Substitutions in a nanobody against a bacterial response regulator

The target is a response regulator from Gammaproteobacteria, possibly a single domain of it: MESQKRILAIDDEEGVRNAFILALEDTDYTVETVSTGEEGLEKAAANTPDLVFLDLHMPGIGGIETLYRLQKDWPQVPVYIVTAFHERYFKELEQAVADGLSFELIRKPAEAELICAVVRGTLETVARDDTP

The starting nanobody, numbered sequentially along its chain, is: QVQLQESGGGLVQAGGSLRLSCAASGRTSSLYRMGWFRQAPGKEREFVAAVYVYVGFPYYADSVKGRFTISRDNAKNTVFLQMNSLKPEDTAVYYCAGAVSRNGTLTRENAAYWGKGTQVTVSS

The predicted pose of the binder on its target:
């Protein structure tokens, strides 16, 4: 019967990680949260997610480098960038577009209804999109 | 259905400026990308600039970076292209385009809706 879809949320703020868990708690999705880009890449390598929520403003390699590595190794996995500082990152994001990366942007805070809508809209129509 | 209507084209001297507008009507909530392509005689339609509609993130073709600015008026479902420092090689028919896909950038292939185009002519 069915493989559960896997959602990975990468954000250094515990309250944000908890918000993703709570927003999706009544769904059949498997939700995993991590606090760094490095940990997120390790989780993705161990078990590829079906969707990634990614914060940009994090210590360590940060969100931009994490985005590049996600798109290099798993280019078919949708990435939704969720950040309060997205305008601050516009030059880096424009370079990512020029380099061929694909992503979507959501402003923080992302309400639970929006999180659910994004996840369902992305994952529940995947079987329909066999053709480009 | 979505309808796109361009305006603001015309004749301008090299070094001059023009501002194009694209008004969207109909089921505009389905648009995740809006932007501009252009086509010079004998050439293929090429990407110029686009925005992520809901957050306003803009991106540009290399040939227009620093000279063109795309912006958006959420209240009126209108996208603008401010074209500064115009060159004769910017002469083309400019087309507004919209895509309903959430993933990826606006491309000629994924655009679901197109305007009729507006002529921009840059004289030396």
């Amino acid at each position: 019967m069915e493989s559960q879809k896997r959602i990975l949320a990468i954000d250094d703020e515990e309250g944000v990680r908890n918000a993703f868990i709570l927003a999706l708690e009544d769904t059949d999705y498997t939700v995993e949260t991590v606090s760094t880009g490095e940990e997120g890449l390790e989780k993705a390598a161990a078990n590829t997610p079906d969707l990634v929520f990614l914060d940009l403003h994090m210590p360590g390699i940060g969100g931009i480098e994490t985005l590049y590595r996600l798109q290099k190794d798993w280019p078919q996995v949708p990435v939704y960038i969720v950040t309060a500082f997205h305008e601050r990152y516009f030059k880096e994001l424009e370079q990512a577009v020029a380099d061929g990366l694909s992503f979507e942007l959501i402003r923080k805070p992302a309400e639970a209804e929006l999180i659910c809508a994004v996840v369902r809209g992305t994952l529940e129509t995947v079987a329909r999109d066999d053709t480009p | 259905q979505v309808q796109l209507q361009e305006s603001g084209g015309g004749l301008v001297q090299a070094g001059g400026s023009l501002r194009l507008s694209c008004a969207a009507s109909g089921r505009t909530s389905s648009l995740y990308r809006m932007g501009w392509f252009r086509q010079a005689p004998g050439k293929e339609r090429e990407f110029v600039a686009a925005v992520y509609v809901y957050v306003g993130f803009p991106y540009y073709a290399d040939s227009v970076k620093g000279r063109f600015t795309i912006s958006r008026d959420n209240a009126k479902n209108t996208v603008f292209l401010q074209m500064n420092s115009l060159k004769p090689e910017d002469t083309a028919v400019y087309y507004c385009a919209g895509a309903v896909s959430r993933n990826g950038t606006l491309t000629r292939e994924n655009a679901a809706y197109w305007g009729k185009g507006t002529q921009v002519t840059v004289s030396s």

All structures and binding effects described here are predicted by computation, and none has been measured.

Trial 1 makes the substitution p.Thr105Arg in CDR3, where the threonine rests against Val97 on a target helix. Predicted binding is greatly reduced, so the starting design remains the parent, the best design so far. The variant has no reliable placement on the target. A long, charged side chain probably suits this small hydrophobic contact poorly.

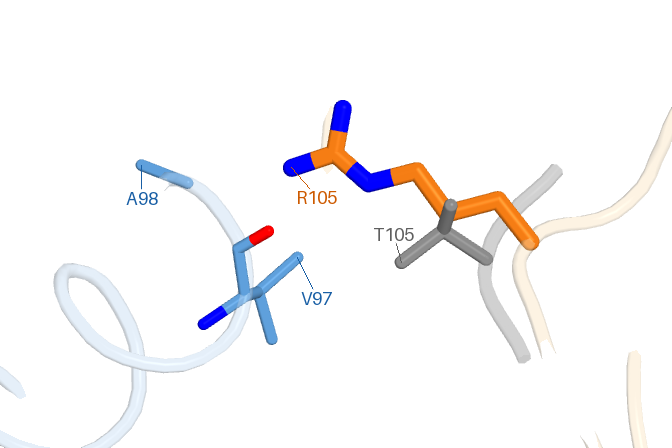
The substitution p.Thr105Arg near target Val97 and Ala98, with the old side chain in gray, the new one in orange and target residues in blue. Dashes in these pictures mark polar contacts in a single prediction; the text goes by what most predictions agree on, which may be fewer bonds.

Trial 2 tests p.Arg102Phe, also in CDR3. The arginine only grazes target Tyr80, Glu104 and Val118. The predicted effect is strongly negative, and no dependable complex emerges. Such faint contacts explain little, though the charge or flexibility of arginine may matter.

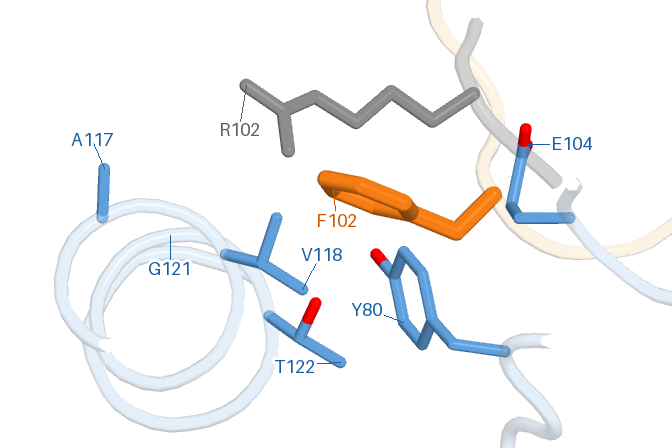
The substitution p.Arg102Phe with target Tyr80, Glu104, Ala117, Val118, Gly121 and Thr122.

Trial 3 pairs p.Phe57Ile in CDR2 with p.Arg102Tyr. Binder Arg102 makes the light contacts just described, while Phe57 lies against target Phe90, Leu93, Glu94, Val97, Phe103 and Leu105. Predicted binding is sharply reduced, and the binder's position becomes uncertain. Isoleucine may fill this largely hydrophobic patch less well, but an aromatic ring at position 102 has already been costly alone, so the blame cannot be divided.

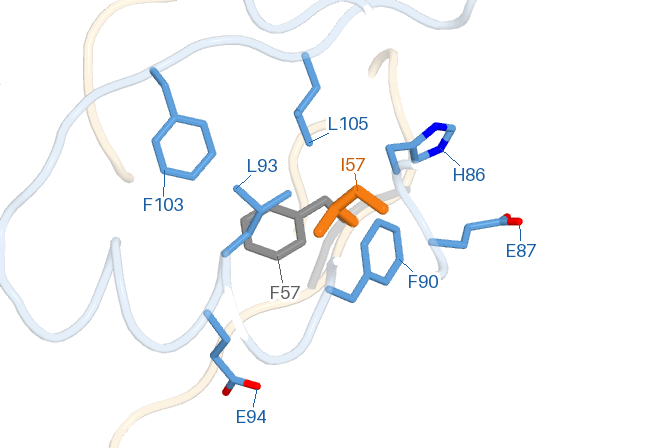
The substitution p.Phe57Ile, laid onto the parent's pose, with target residues including Phe90, Leu93, Phe103 and Leu105.

In trial 4, p.Arg33Met replaces a CDR1 arginine that forms a salt bridge with Glu104 on a target strand. The predicted effect is strongly negative, leaving no trustworthy binding geometry. Methionine is long and flexible but neutral, which suggests that the charge pair helps anchor the nanobody.

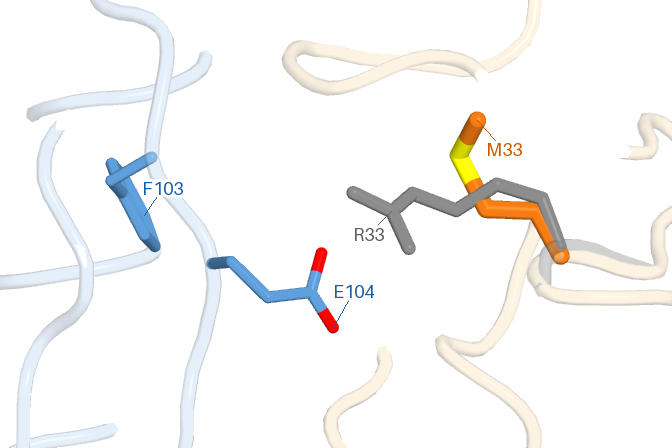
The substitution p.Arg33Met, laid onto the parent's pose, with target Phe103 and Glu104.

Trial 5 introduces p.Gly56Phe in CDR2, where the glycine just brushes target Phe90. Predicted binding is reduced. The new ring only skims target His86 and Phe90, although binder Val55 gains contact with target Ile106. The contacts do not explain the loss; perhaps the loop needs the backbone freedom of glycine.

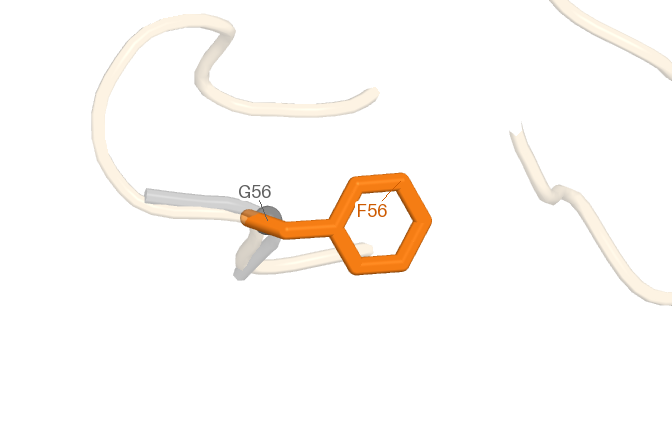
The substitution p.Gly56Phe, with no target residue close enough to be drawn.

Trial 6 is p.Tyr52Ile in CDR2. This tyrosine hydrogen-bonds to the backbone of target Phe103 and lies against Phe103, Glu104 and Leu105. Predicted binding is greatly reduced, and the complex cannot be modelled with confidence. The substitution removes both a hydroxyl and a flat ring, and this trial alone cannot say which matters.

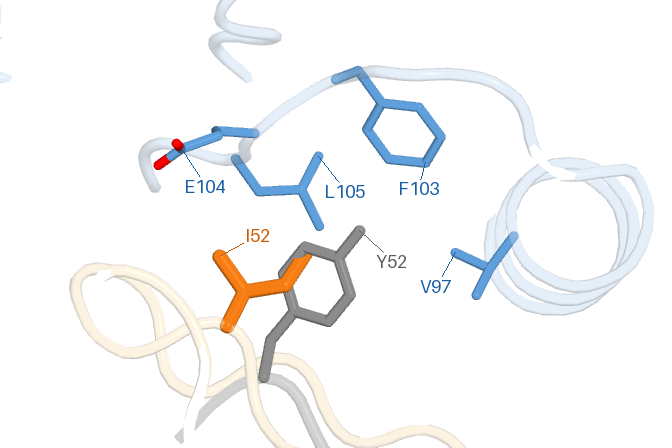
The substitution p.Tyr52Ile with target Val97, Phe103, Glu104 and Leu105.

Trial 7 makes p.Asn103Gly in CDR3, at a residue in marginal contact with target Ser102. The predicted effect is strongly negative, again without a reliable placement. So light a contact hardly accounts for this, but the asparagine may help hold its loop in shape.

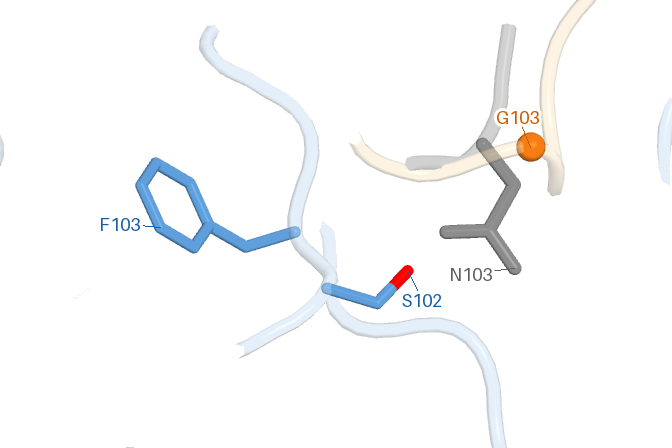
The substitution p.Asn103Gly with target Ser102 and Phe103.

Trial 8 combines p.Tyr32Arg in CDR1 with p.Gly104Ser in CDR3. The tyrosine has no consistent target contact, and the glycine backbone hydrogen-bonds to target Ser102. Predicted binding is greatly improved, and this variant becomes the parent. The nanobody shifts, and its Arg32 hydrogen-bonds to the backbone of Arg128 and Thr131 in the target's C-terminal tail, while its Ser104 only grazes target Ser102. Binder Arg102 gains hydrogen bonds to target Tyr80 and the Gly121 backbone. Some packing is given up, by binder Tyr52 on target Glu104 and by binder Phe57 on target Val97 and Phe103. Arginine plausibly suits the acidic tail and its exposed carbonyls, but neither substitution is tested alone.

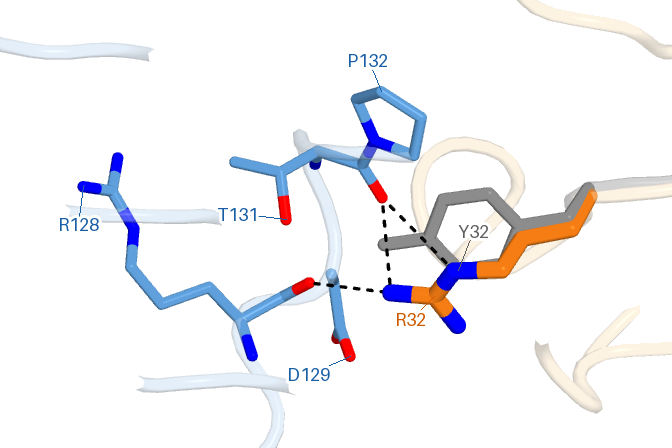
The substitution p.Tyr32Arg with target Arg128, Asp129, Thr131 and Pro132.

Trial 9 applies p.Arg102Phe to the new parent. Here the arginine hydrogen-bonds to target Tyr80 and Thr131 and to the backbone of Gly121 and Pro132, also packing against the latter two. The predicted effect is strongly negative. The binder moves, Phe102 contacts only target Tyr80, and binder Tyr52 regains target Glu104. A ring with no hydrogen-bond donors presumably cannot replace the guanidinium group.

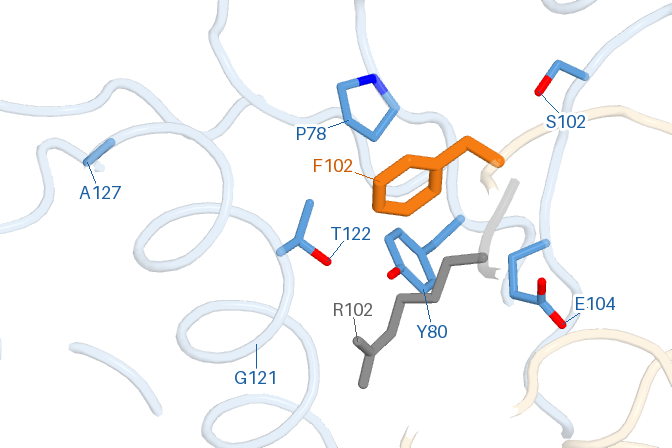
The substitution p.Arg102Phe with target residues including Tyr80, Gly121, Thr122 and Ala127.

Trial 10 makes two CDR1 substitutions, p.Ser30Asn and p.Arg32Thr. The serine sits against target Asp129, and the arginine bonds to the tail backbone. Predicted binding is heavily reduced. Asn30 merely brushes target Asp130, Thr32 merely brushes target Glu104, and binder Arg102 loses target Gly121. Packing gained by binder Tyr52, Val55 and Asn103 does not compensate. Threonine is probably too short to reach the tail, though the change at position 30 may contribute.

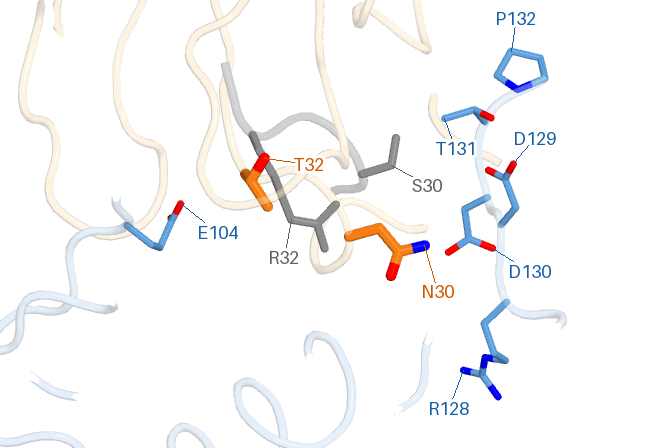
The substitutions p.Arg32Thr and p.Ser30Asn with target Glu104 and Arg128 through Pro132.

Trial 11 tests p.Arg102Gln, replacing the arginine that links target Tyr80, Gly121, Thr131 and Pro132. The predicted effect is strongly negative. Gln102 finds no lasting partner and the binder shifts. Its Tyr52 and Asn103 lose hydrogen bonds to target Phe103 and Glu104, respectively, although its Arg33 gains one to the Phe103 backbone. Polarity alone seems insufficient, so the reach and charge of arginine probably count.

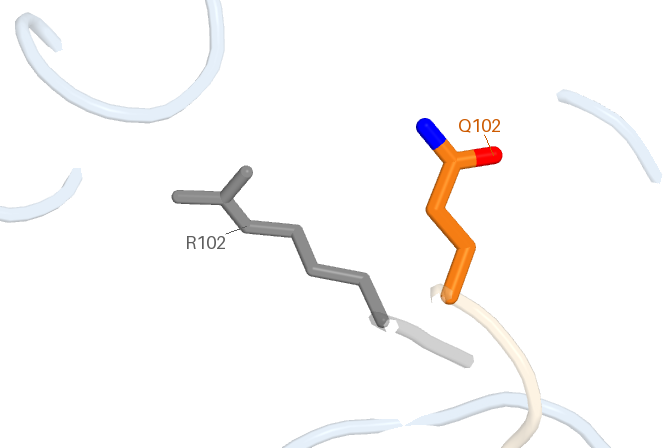
The substitution p.Arg102Gln, with the parent laid onto the new pose and no target residue close enough to be drawn.

Trial 12 is p.Asn103Ser. In this parent the asparagine rests on target Pro78 and makes backbone hydrogen bonds with target Ser102 and Glu104. Predicted binding is greatly reduced, and no convincing complex forms. Serine and glycine are both smaller than asparagine, whose side chain may be needed to position the loop for those bonds.

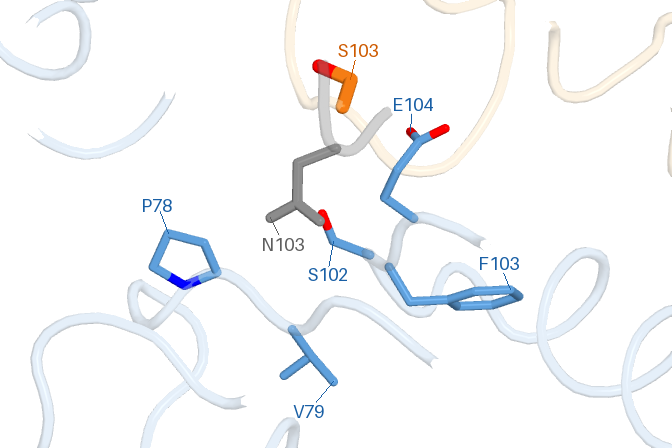
The substitution p.Asn103Ser with target Pro78, Val79, Ser102, Phe103 and Glu104.

Trial 13 makes p.Tyr52Phe. The tyrosine still bonds to the backbone of target Phe103 and packs against Phe103 and Leu105. The predicted effect is positive, and the variant is carried forward as the parent. Phe52 gives up the hydrogen bond but keeps both packing partners and adds target Val97. At the target's tail, binder Arg32 gains a bond to the Asp129 backbone and contact with Pro132, while binder Arg102 gains a bond to the Arg128 backbone and stops packing against Gly121. Taken with the isoleucine result from the earlier parent, this suggests that the hydrophobic site needs the ring and can spare the hydroxyl.

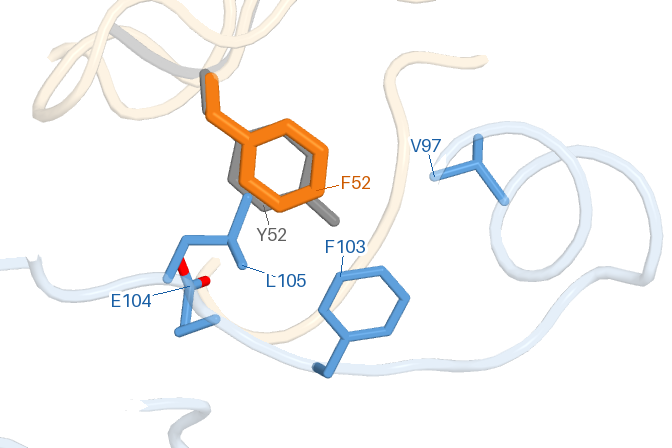
The substitution p.Tyr52Phe with target Val97, Phe103, Glu104 and Leu105.

Trial 14 joins p.Ser29Ala in CDR1 to p.Thr105Val in CDR3. The serine lightly touches target Asp129 and Asp130, and the threonine contacts target Val97. Predicted binding is sharply reduced. Val105 keeps that contact, but Ala29 has no steady partner. Binder Arg32 loses its bonds to target Arg128 and Asp129, and binder Arg102 its bond to Arg128. Each substitution removes a hydroxyl, and either might disturb the loops that hold the tail.

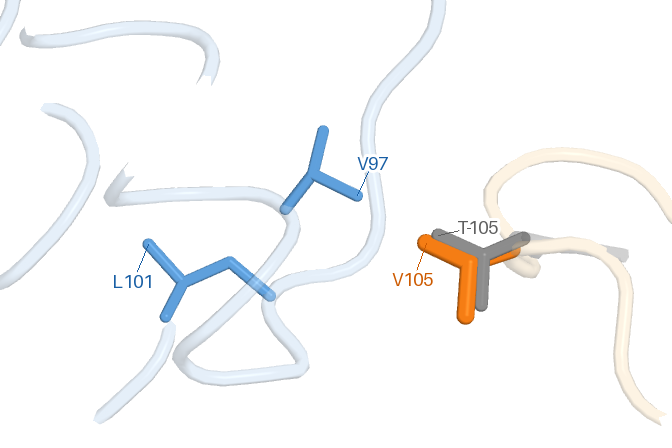
The substitution p.Thr105Val with target Val97 and Leu101.

Trial 15 combines p.Tyr59Asn in CDR2 with p.Arg102Pro. The tyrosine lies against target Val97, and the arginine hydrogen-bonds to target Arg128, Thr131 and Pro132. The predicted effect is strongly negative. Asn59 still contacts Val97, but the binder shifts and Pro102 only skims target Ser102, Phe103 and Glu104. Binder Ser30 and Arg32 also lose tail contacts. Loss of the arginine is the likelier cause, given the other replacements there, although position 59 is never changed alone.

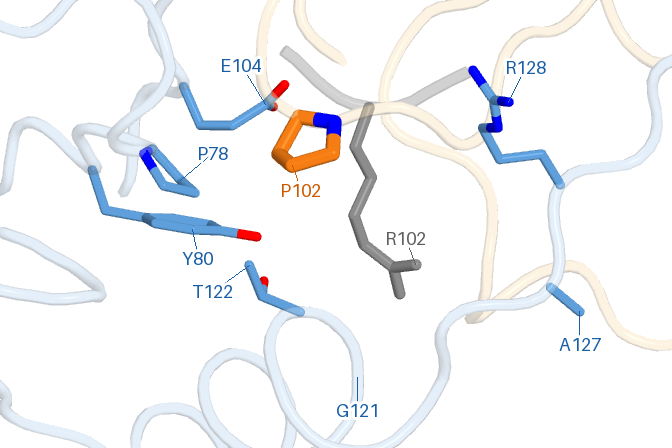
The substitution p.Arg102Pro with target residues including Tyr80, Glu104, Gly121 and Arg128.

The best design overall comes from trial 13 and carries p.Tyr32Arg, p.Tyr52Phe and p.Gly104Ser. Its interface is modelled with confidence, and its predicted binding is greatly improved over the start: QVQLQESGGGLVQAGGSLRLSCAASGRTSSLRRMGWFRQAPGKEREFVAAVFVYVGFPYYADSVKGRFTISRDNAKNTVFLQMNSLKPEDTAVYYCAGAVSRNSTLTRENAAYWGKGTQVTVSS

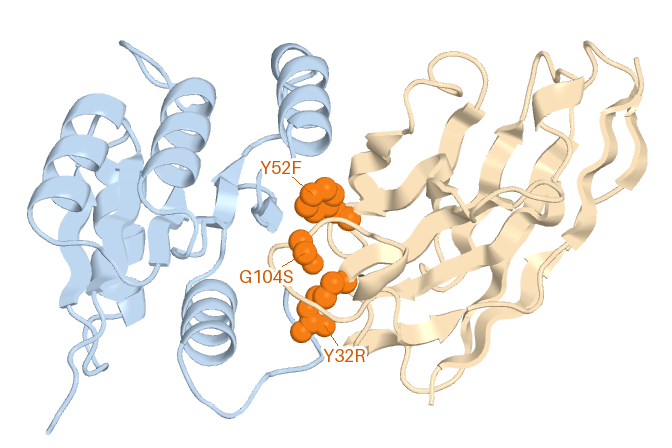
The final complex, with the target pale blue, the binder pale orange and side chains that differ from the start as orange spheres.

The predictions favor a binder that covers the target's hydrophobic face, including Phe85, Phe90, Leu93, Val97, Phe103 and Leu105. Phenylalanine is preferred at binder position 52, with Val55, Phe57, Tyr59 and Thr105 completing the packing. Beside this face, target Glu104 calls for the positive charge of binder Arg33, and binder Asn103 supplies backbone hydrogen bonds.

The target's acidic tail, from Arg128 to Pro132, favors long, positively charged hydrogen-bond donors. Binder Arg32 and Arg102 fill that role, helped by a salt bridge from binder Arg27 to target Asp129. The predictions argue against replacing Arg33 or Arg102, shrinking Asn103, removing the ring at position 52, or placing bulky side chains at positions 56 and 105. Changes to Ser29, Ser30, Arg32, Phe57 and Tyr59 also warrant caution, although their predicted losses arise only in paired substitutions.